# Designing a nanobody against D-alanine--poly(phosphoribitol) ligase subunit 2

The starting design is a nanobody with no reliably predicted position on its target, D-alanine--poly(phosphoribitol) ligase subunit 2 from Planctomycetia. All structures and binding outcomes here are computed, and none comes from an assay.

Target sequence: MMIDSEPLPKLIKFIQNELMGNSSVTISQDDDLLGGGHIDSMGIMRLIAYLESEFGISVPPEDVTIENFESPRTIATYVQTALNQRS

Starting nanobody: QLQLVESGGGLVQAGGSLRLSCTASGFGFYMGWFRQGPGKEREFVASIHTLSGTTNYADSVKGRFTISRDNAKNTLYLQMNSLKSEDTAVYYCAASNRFRVDDVADPAEYNYWGKGTRVTVSS

Here is the predicted structure of the unmutated complex.
């Protein structure tokens, strides 16, 4: 049961508008946020705070890995998994 | 899978300098250098967080070694100055996929390892 809300569009909008500081910058769901230089250390902490606030999930430090956080798609998958586990 | 390839090892006289390089095939949150001398256990040398730039050094190398990274080339460096015979070791490049680690000096925090490059410091 995973049809509560769609996190990916919200994530892309947040990253473009808040972390990149310019809504005219576009990113795709598969862009390499970490290796591509799109997001810095402070940006990752701000993203975690957004995920917790916007989606009502907990992001433990051990979950902040390259596998989970390298692109908008992988972040959205992580969020959806965390949402499914809240029941 | 992240691959790490070290280079720049060799024979150098005590008091001399050497620069090691490590080319990475992908991203790691931490990159670091460890070393293993003859008959010794592997020990931490230096680390850098790739996003924040925060560095850490073992006490035995502080003031003599400098870790740095070229983001464009995805290459890690270790500048080793004032080399001593005690610095003789195989030097390993290592990387962690975790944004925060509990102890940057703990080899268990690092998921990826190179094969090493040998440094010999002669008197």
């Amino acid at each position: 049961m995973m049809i509560d809300s769609e996190p990916l569009p919200k994530l892309i909008k947040f990253i473009q508008n808040e972390l990149m500081g310019n809504s005219s910058v576009t990113i795709s769901q598969d862009d390499d946020l970490l290796g591509g230089g799109h997001i810095d250390s402070m940006g990752i902490m701000r993203l975690i705070a957004y995920l917790e606030s916007e989606f009502g999930i907990s992001v433990p430090p051990e979950d902040v890995t390259i596998e989970n956080f390298e692109s908008p798609r992988t972040i959205a998958t992580y969020v959806q998994t965390a949402l499914n586990q809240r029941s | 899978q992240l691959q790490l390839v070290e280079s720049g090892g060799g024979l150098v006289q005590a008091g001399g300098s050497l620069r090691l390089s490590c080319t990475a095939s992908g991203f790691g949150f931490y990159m670091g250098w460890f070393r293993q001398g003859p008959g010794k256990e592997r020990e931490f040398v230096a680390s850098i967080h790739t996003l924040s730039g925060t560095t850490n050094y073992a006490d035995s190398v502080k003031g003599r070694f400098t870790i740095s990274r070229d983001n464009a080339k995805n290459t890690l460096y270790l500048q080793m100055n004032s080399l001593k015979s005690e610095d003789t070791a195989v030097y390993y490049c290592a990387a962690s996929n975790r944004f925060r680690v509990d102890d940057v000096a703990d080899p268990a925090e690092y998921n990826y390892w190179g094969k090493g490059t040998r440094v010999t410091v002669s008197s």

Residues are numbered sequentially along each chain, without an antibody numbering scheme. Each trial mutates the best design so far, called the parent sequence, and is compared with it.

## The CDR3 and CDR1 loops

Trial 1 is p.Asn97Ser, which shortens a polar side chain in the binder's CDR3. Without a settled pose, Asn97 has no assignable contacts. The variant underperforms in silico. Its placement is also uncertain, so there are no contacts to explain the loss.

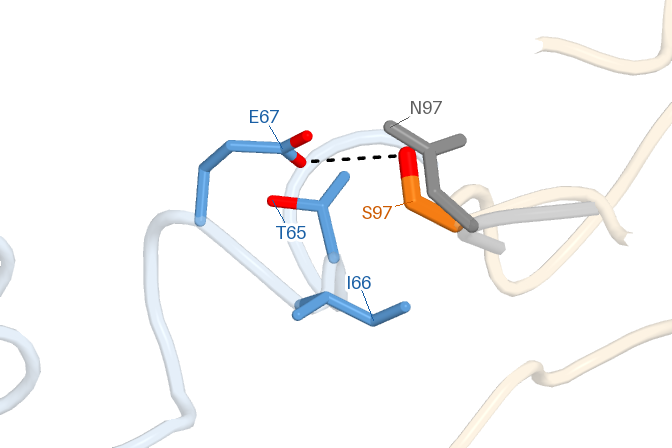
Binder p.Asn97Ser, with the old side chain in gray, the new one in orange, and target Thr65, Ile66 and Glu67 in blue. These views use one predicted model apiece and draw its polar contacts as dashes; the text goes by what most predictions agree on, which may be fewer bonds.

Trial 2, p.Asn97Leu, replaces the same amide with a hydrophobic group of similar size. The mutation is predicted to be deleterious. The pose stays unresolved, suggesting that hydrophobicity here is not enough to anchor the loop.

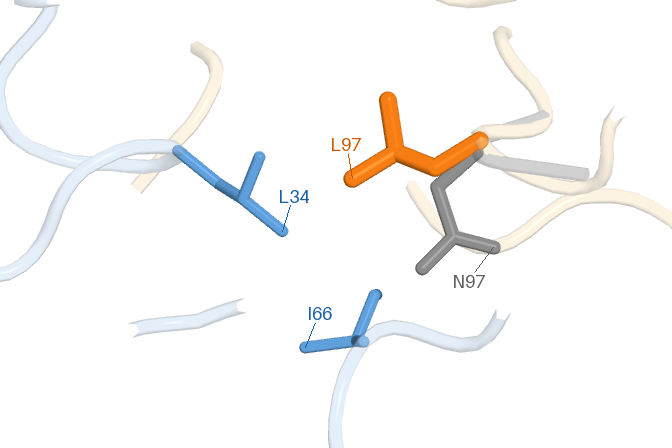
Binder p.Asn97Leu near target Leu34 and Ile66, with the old binder superimposed on the new pose.

Trial 3, p.Phe99Trp, enlarges a CDR3 aromatic whose partners are likewise unknown. It is expected to reduce affinity. The indole may be too bulky, but no dependable pose emerges to support that idea.

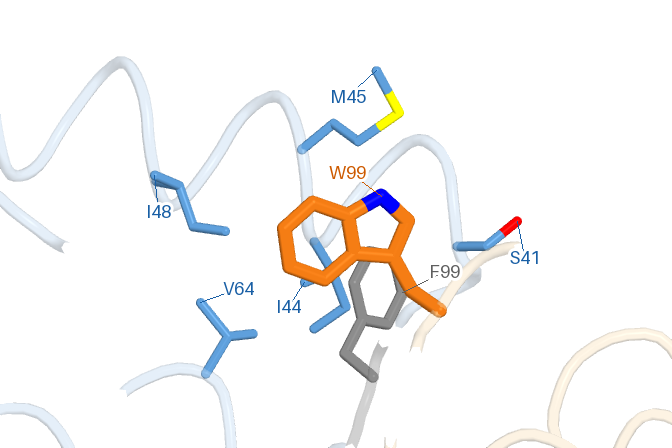
Binder p.Phe99Trp with target Ser41, Ile44, Met45, Ile48 and Val64.

Trial 4 moves to CDR1, where p.Phe29Tyr adds a hydroxyl to another ring with no established contacts. It underperforms the parent sequence in silico. The nanobody still lacks a clear position, leaving the cause open.

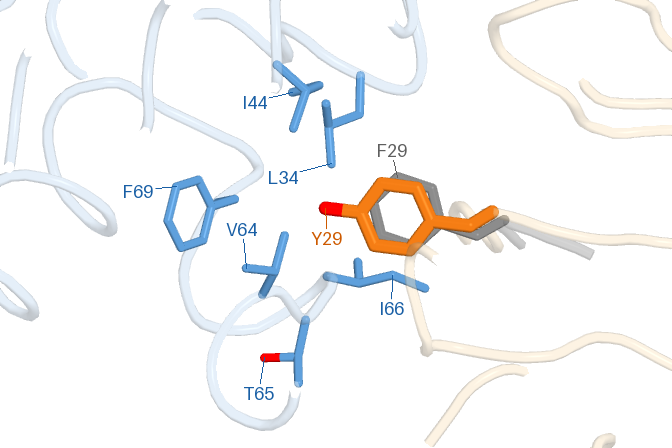
Binder p.Phe29Tyr with target Leu34, Ile44, Val64, Thr65, Ile66 and Phe69.

Trial 5, p.Asn97Gln, keeps the CDR3 amide but extends it by one methylene. This is predicted to destabilize the complex. No trustworthy contacts appear, and the starting design remains the parent sequence.

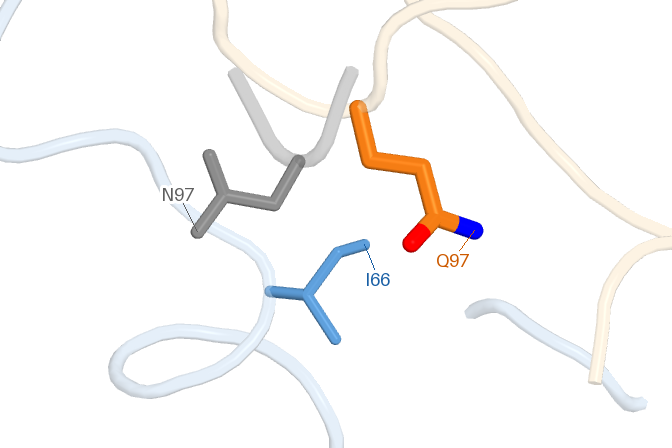
Binder p.Asn97Gln beside target Ile66.

Trial 6, p.Arg100Phe, exchanges a flexible, charged CDR3 residue with no defined partners for an aromatic one. The variant outperforms the parent sequence in silico by a wide margin. The nanobody now has a well-defined pose, with Phe100 resting against target Met45, Ile48, Pro61 and Val64. This nonpolar patch of helix and loop probably suits a phenyl ring much better than a guanidinium group, which is costly to remove from water. The mutation is carried forward.

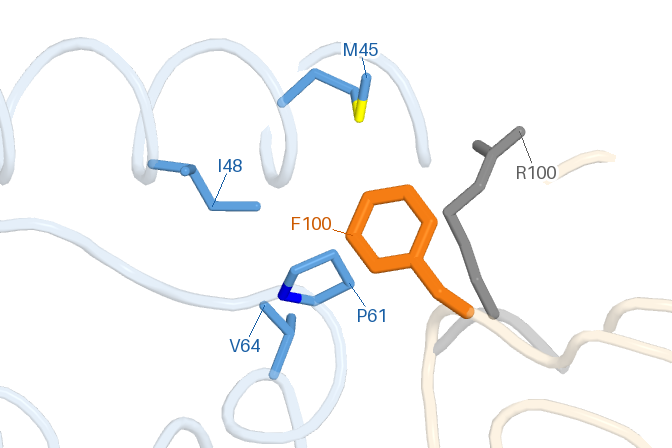
Binder p.Arg100Phe with target Met45, Ile48, Pro61 and Val64.

## Farther along CDR3

Trial 7, p.Ala108Arg, adds a positive charge where the binder's alanine has no consistent contact with the target. It is predicted to be neutral. Arginine finds no lasting partner either, which likely explains the result, and Ala108 stays.

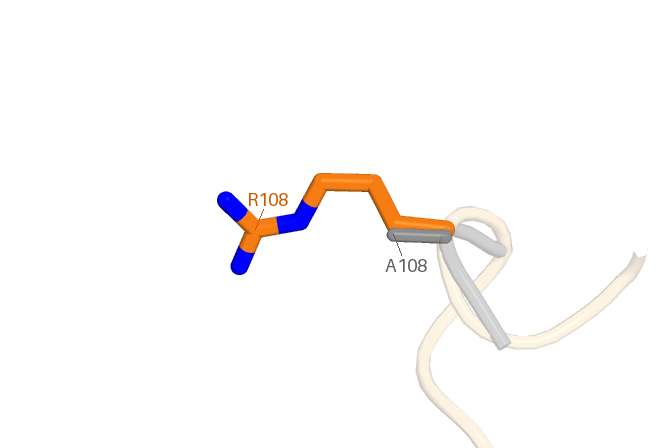
Binder p.Ala108Arg, with no target residue close enough to show.

Trial 8 is p.Asp102Pro, removing a charge and restricting the backbone at another binder position without steady target contact. Expected affinity is about the same. The proline also does not engage the target, and any stiffening seems to bring no net benefit, so it is not kept.

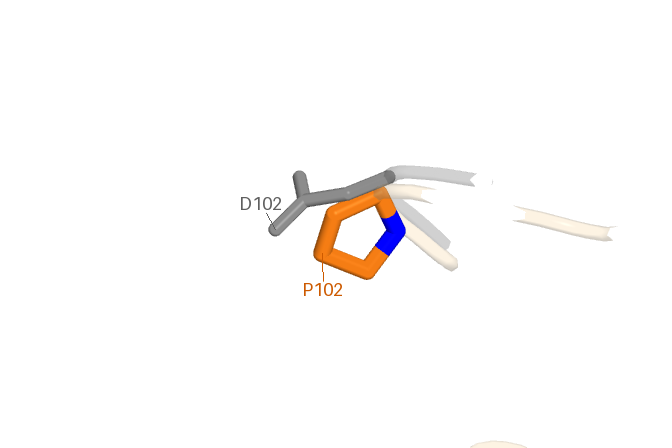
Binder p.Asp102Pro, with no target residue within drawing range.

## Around target Ile66

Trial 9 is p.Asn97Arg. In the current parent sequence, binder Asn97 lies against target Ile66, and their backbones share a hydrogen bond. The mutation is predicted to be deleterious. Arg97 keeps both interactions, so the contacts do not account for the loss. Together with the earlier substitutions, this may indicate a preference for asparagine's size and polar character.

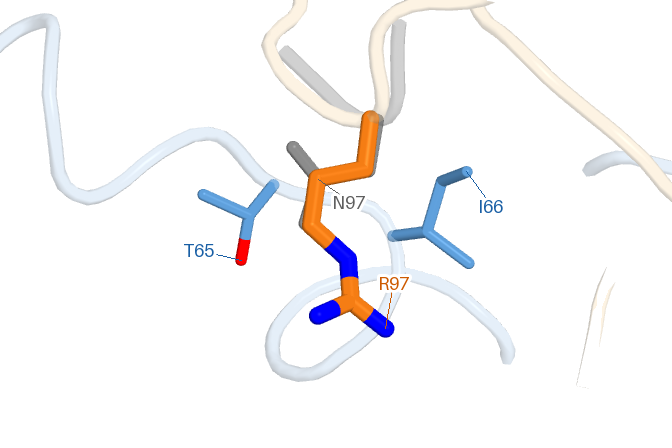
Binder p.Asn97Arg beside target Thr65 and Ile66.

Trial 10, p.Phe29Leu, replaces the CDR1 ring that sits against target Leu34, Thr65 and Ile66. It is expected to reduce affinity sharply. The nanobody can no longer be placed with confidence, suggesting that the broad, flat ring provides an anchor that leucine cannot. Tyrosine also underperforms in silico, although in the starting background, so aromaticity alone may not suffice.

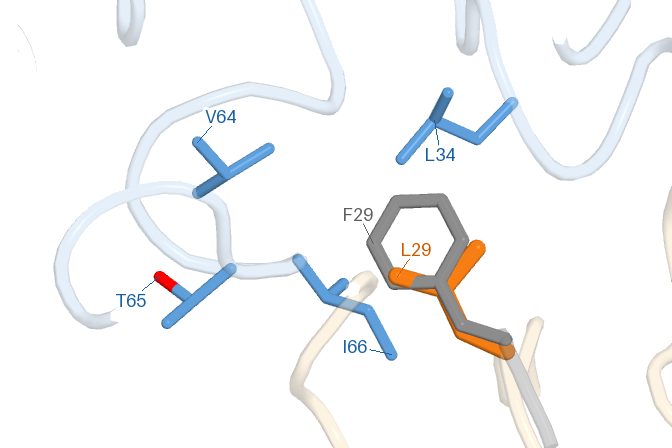
Binder p.Phe29Leu with target Leu34, Val64, Thr65 and Ile66.

## The target surface from Leu34 to Ser41

Trial 11, p.Leu51His, puts a polar ring in CDR2, where the binder's leucine contacts target Ser41. It is predicted to destabilize the complex severely. The pose becomes uncertain, perhaps because the rigid imidazole cannot reproduce leucine's nonpolar fit.

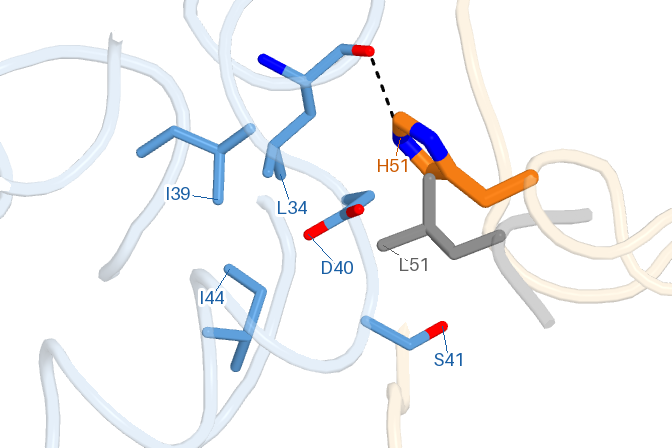
Binder p.Leu51His with target Leu34, Ile39, Asp40, Ser41 and Ile44.

Trial 12, p.Leu51Asn, swaps that leucine next to target Ser41 for a similarly branched amide. This variant falls far behind the parent sequence in silico. Asn51 only grazes target Leu34, Ile39, Asp40 and Ser41. Elsewhere, binder Phe29 gains contact with target Ile44 and binder Asn97 with target Glu67, while binder Phe99 loses target Met45. The interface appears to shift, with the added contacts failing to offset looser packing at positions 51 and 99.

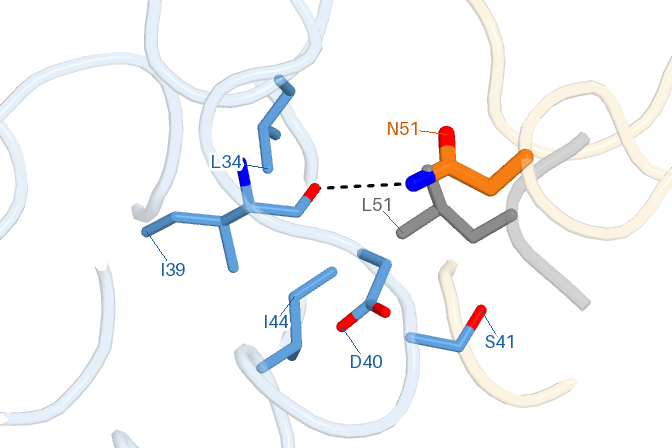
Binder p.Leu51Asn with target Leu34, Ile39, Asp40, Ser41 and Ile44.

Trial 13, p.Phe27Leu, trims a CDR1 residue that touches target Leu34, Gly35 and Ile66. The predicted effect is neutral. Leu27 retains Leu34 and Ile66 but gives up Gly35, and binder Asn97 picks up target Glu67. A smaller hydrophobe seems adequate here, in contrast to position 29. The parent sequence keeps Phe27.

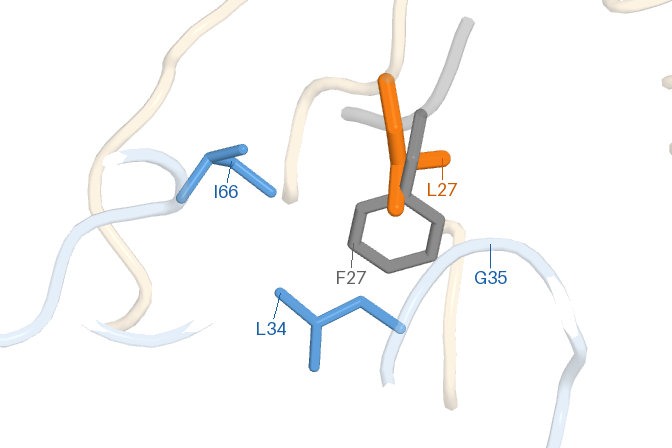
Binder p.Phe27Leu with target Leu34, Gly35 and Ile66.

Trial 14, p.Leu51Ile, preserves the size and hydrophobicity of the residue facing target Ser41 but moves its branch toward the backbone. It is expected to reduce affinity. Ile51 touches target Asp40 and Ser41, and binder Asn97 gains target Glu67, but binder Phe99 again loses target Met45. The penalty is smaller than for histidine or asparagine, suggesting that both nonpolar character and leucine's particular shape matter.

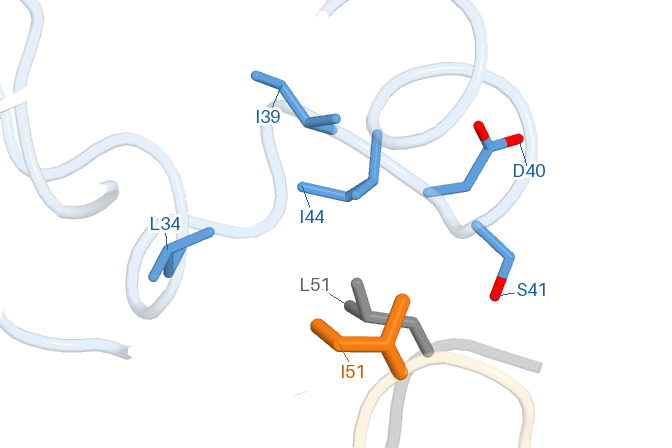
Binder p.Leu51Ile with target Leu34, Ile39, Asp40, Ser41 and Ile44.

## Binder positions 97 and 30

Trial 15, p.Asn97Asp, turns the amide that rests on target Ile66 into a carboxylate of nearly identical shape. It performs on par with the parent sequence in silico. Asp97 preserves the packing and the backbone hydrogen bond with Ile66. As the only tolerated replacement among those tried, it suggests that a short, polar side chain with a planar end matters more than the absence of charge. Asn97 is retained.

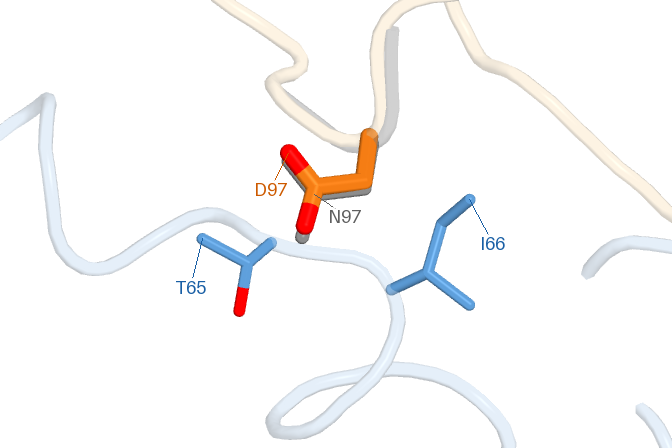
Binder p.Asn97Asp beside target Thr65 and Ile66.

Trial 16, p.Tyr30Trp, enlarges a CDR1 aromatic that has no persistent contact with the target. The mutation is predicted to be beneficial and is kept. Trp30 has no steady target partner either, so direct contacts do not explain the gain. It might support the loop that presents binder Phe27 and Phe29, but that is conjecture.

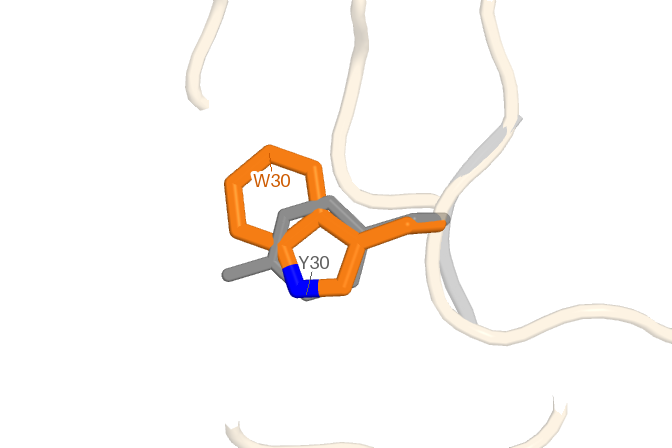
Binder p.Tyr30Trp, with no target residue near enough to draw.

## The whole interface

The best design is p.Tyr30Trp/p.Arg100Phe, which far outperforms the starting nanobody in silico and has a confidently predicted interface.

Final sequence: QLQLVESGGGLVQAGGSLRLSCTASGFGFWMGWFRQGPGKEREFVASIHTLSGTTNYADSVKGRFTISRDNAKNTLYLQMNSLKSEDTAVYYCAASNRFFVDDVADPAEYNYWGKGTRVTVSS

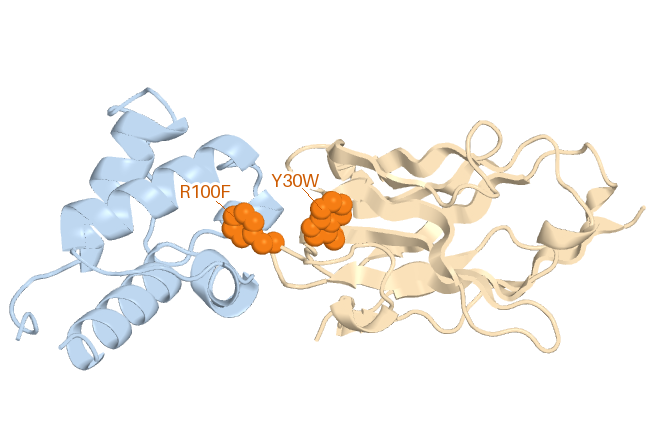
The final complex, with the target in pale blue, the binder in pale orange, and the p.Tyr30Trp/p.Arg100Phe side chains as orange spheres.

The predictions favor a binder that covers this largely nonpolar site with well-fitted hydrophobic side chains. In CDR3, Phe100 supplies the largest predicted gain, against target Met45, Ile48, Pro61 and Val64, while Phe99 covers target Ser41, Ile44, Met45 and Val64. Backbone hydrogen bonds join binder Phe99 to target Val64 and binder Asn97 to target Ile66, and either asparagine or aspartate suits position 97.

In CDR1, they favor phenylalanine at 29, against target Leu34, Thr65 and Ile66, with phenylalanine or leucine at 27 and tryptophan at 30. In CDR2, they favor leucine at 51, which meets target Asp40 and Ser41 in the final model.

They argue against arginine at 97 or 100, leucine at 29, and histidine, asparagine or isoleucine at 51. Tyr29, Trp99, and serine, leucine or glutamine at 97 are also disfavored, though those comparisons lack a settled pose. The mutations tried at 102 and 108 offer no predicted advantage.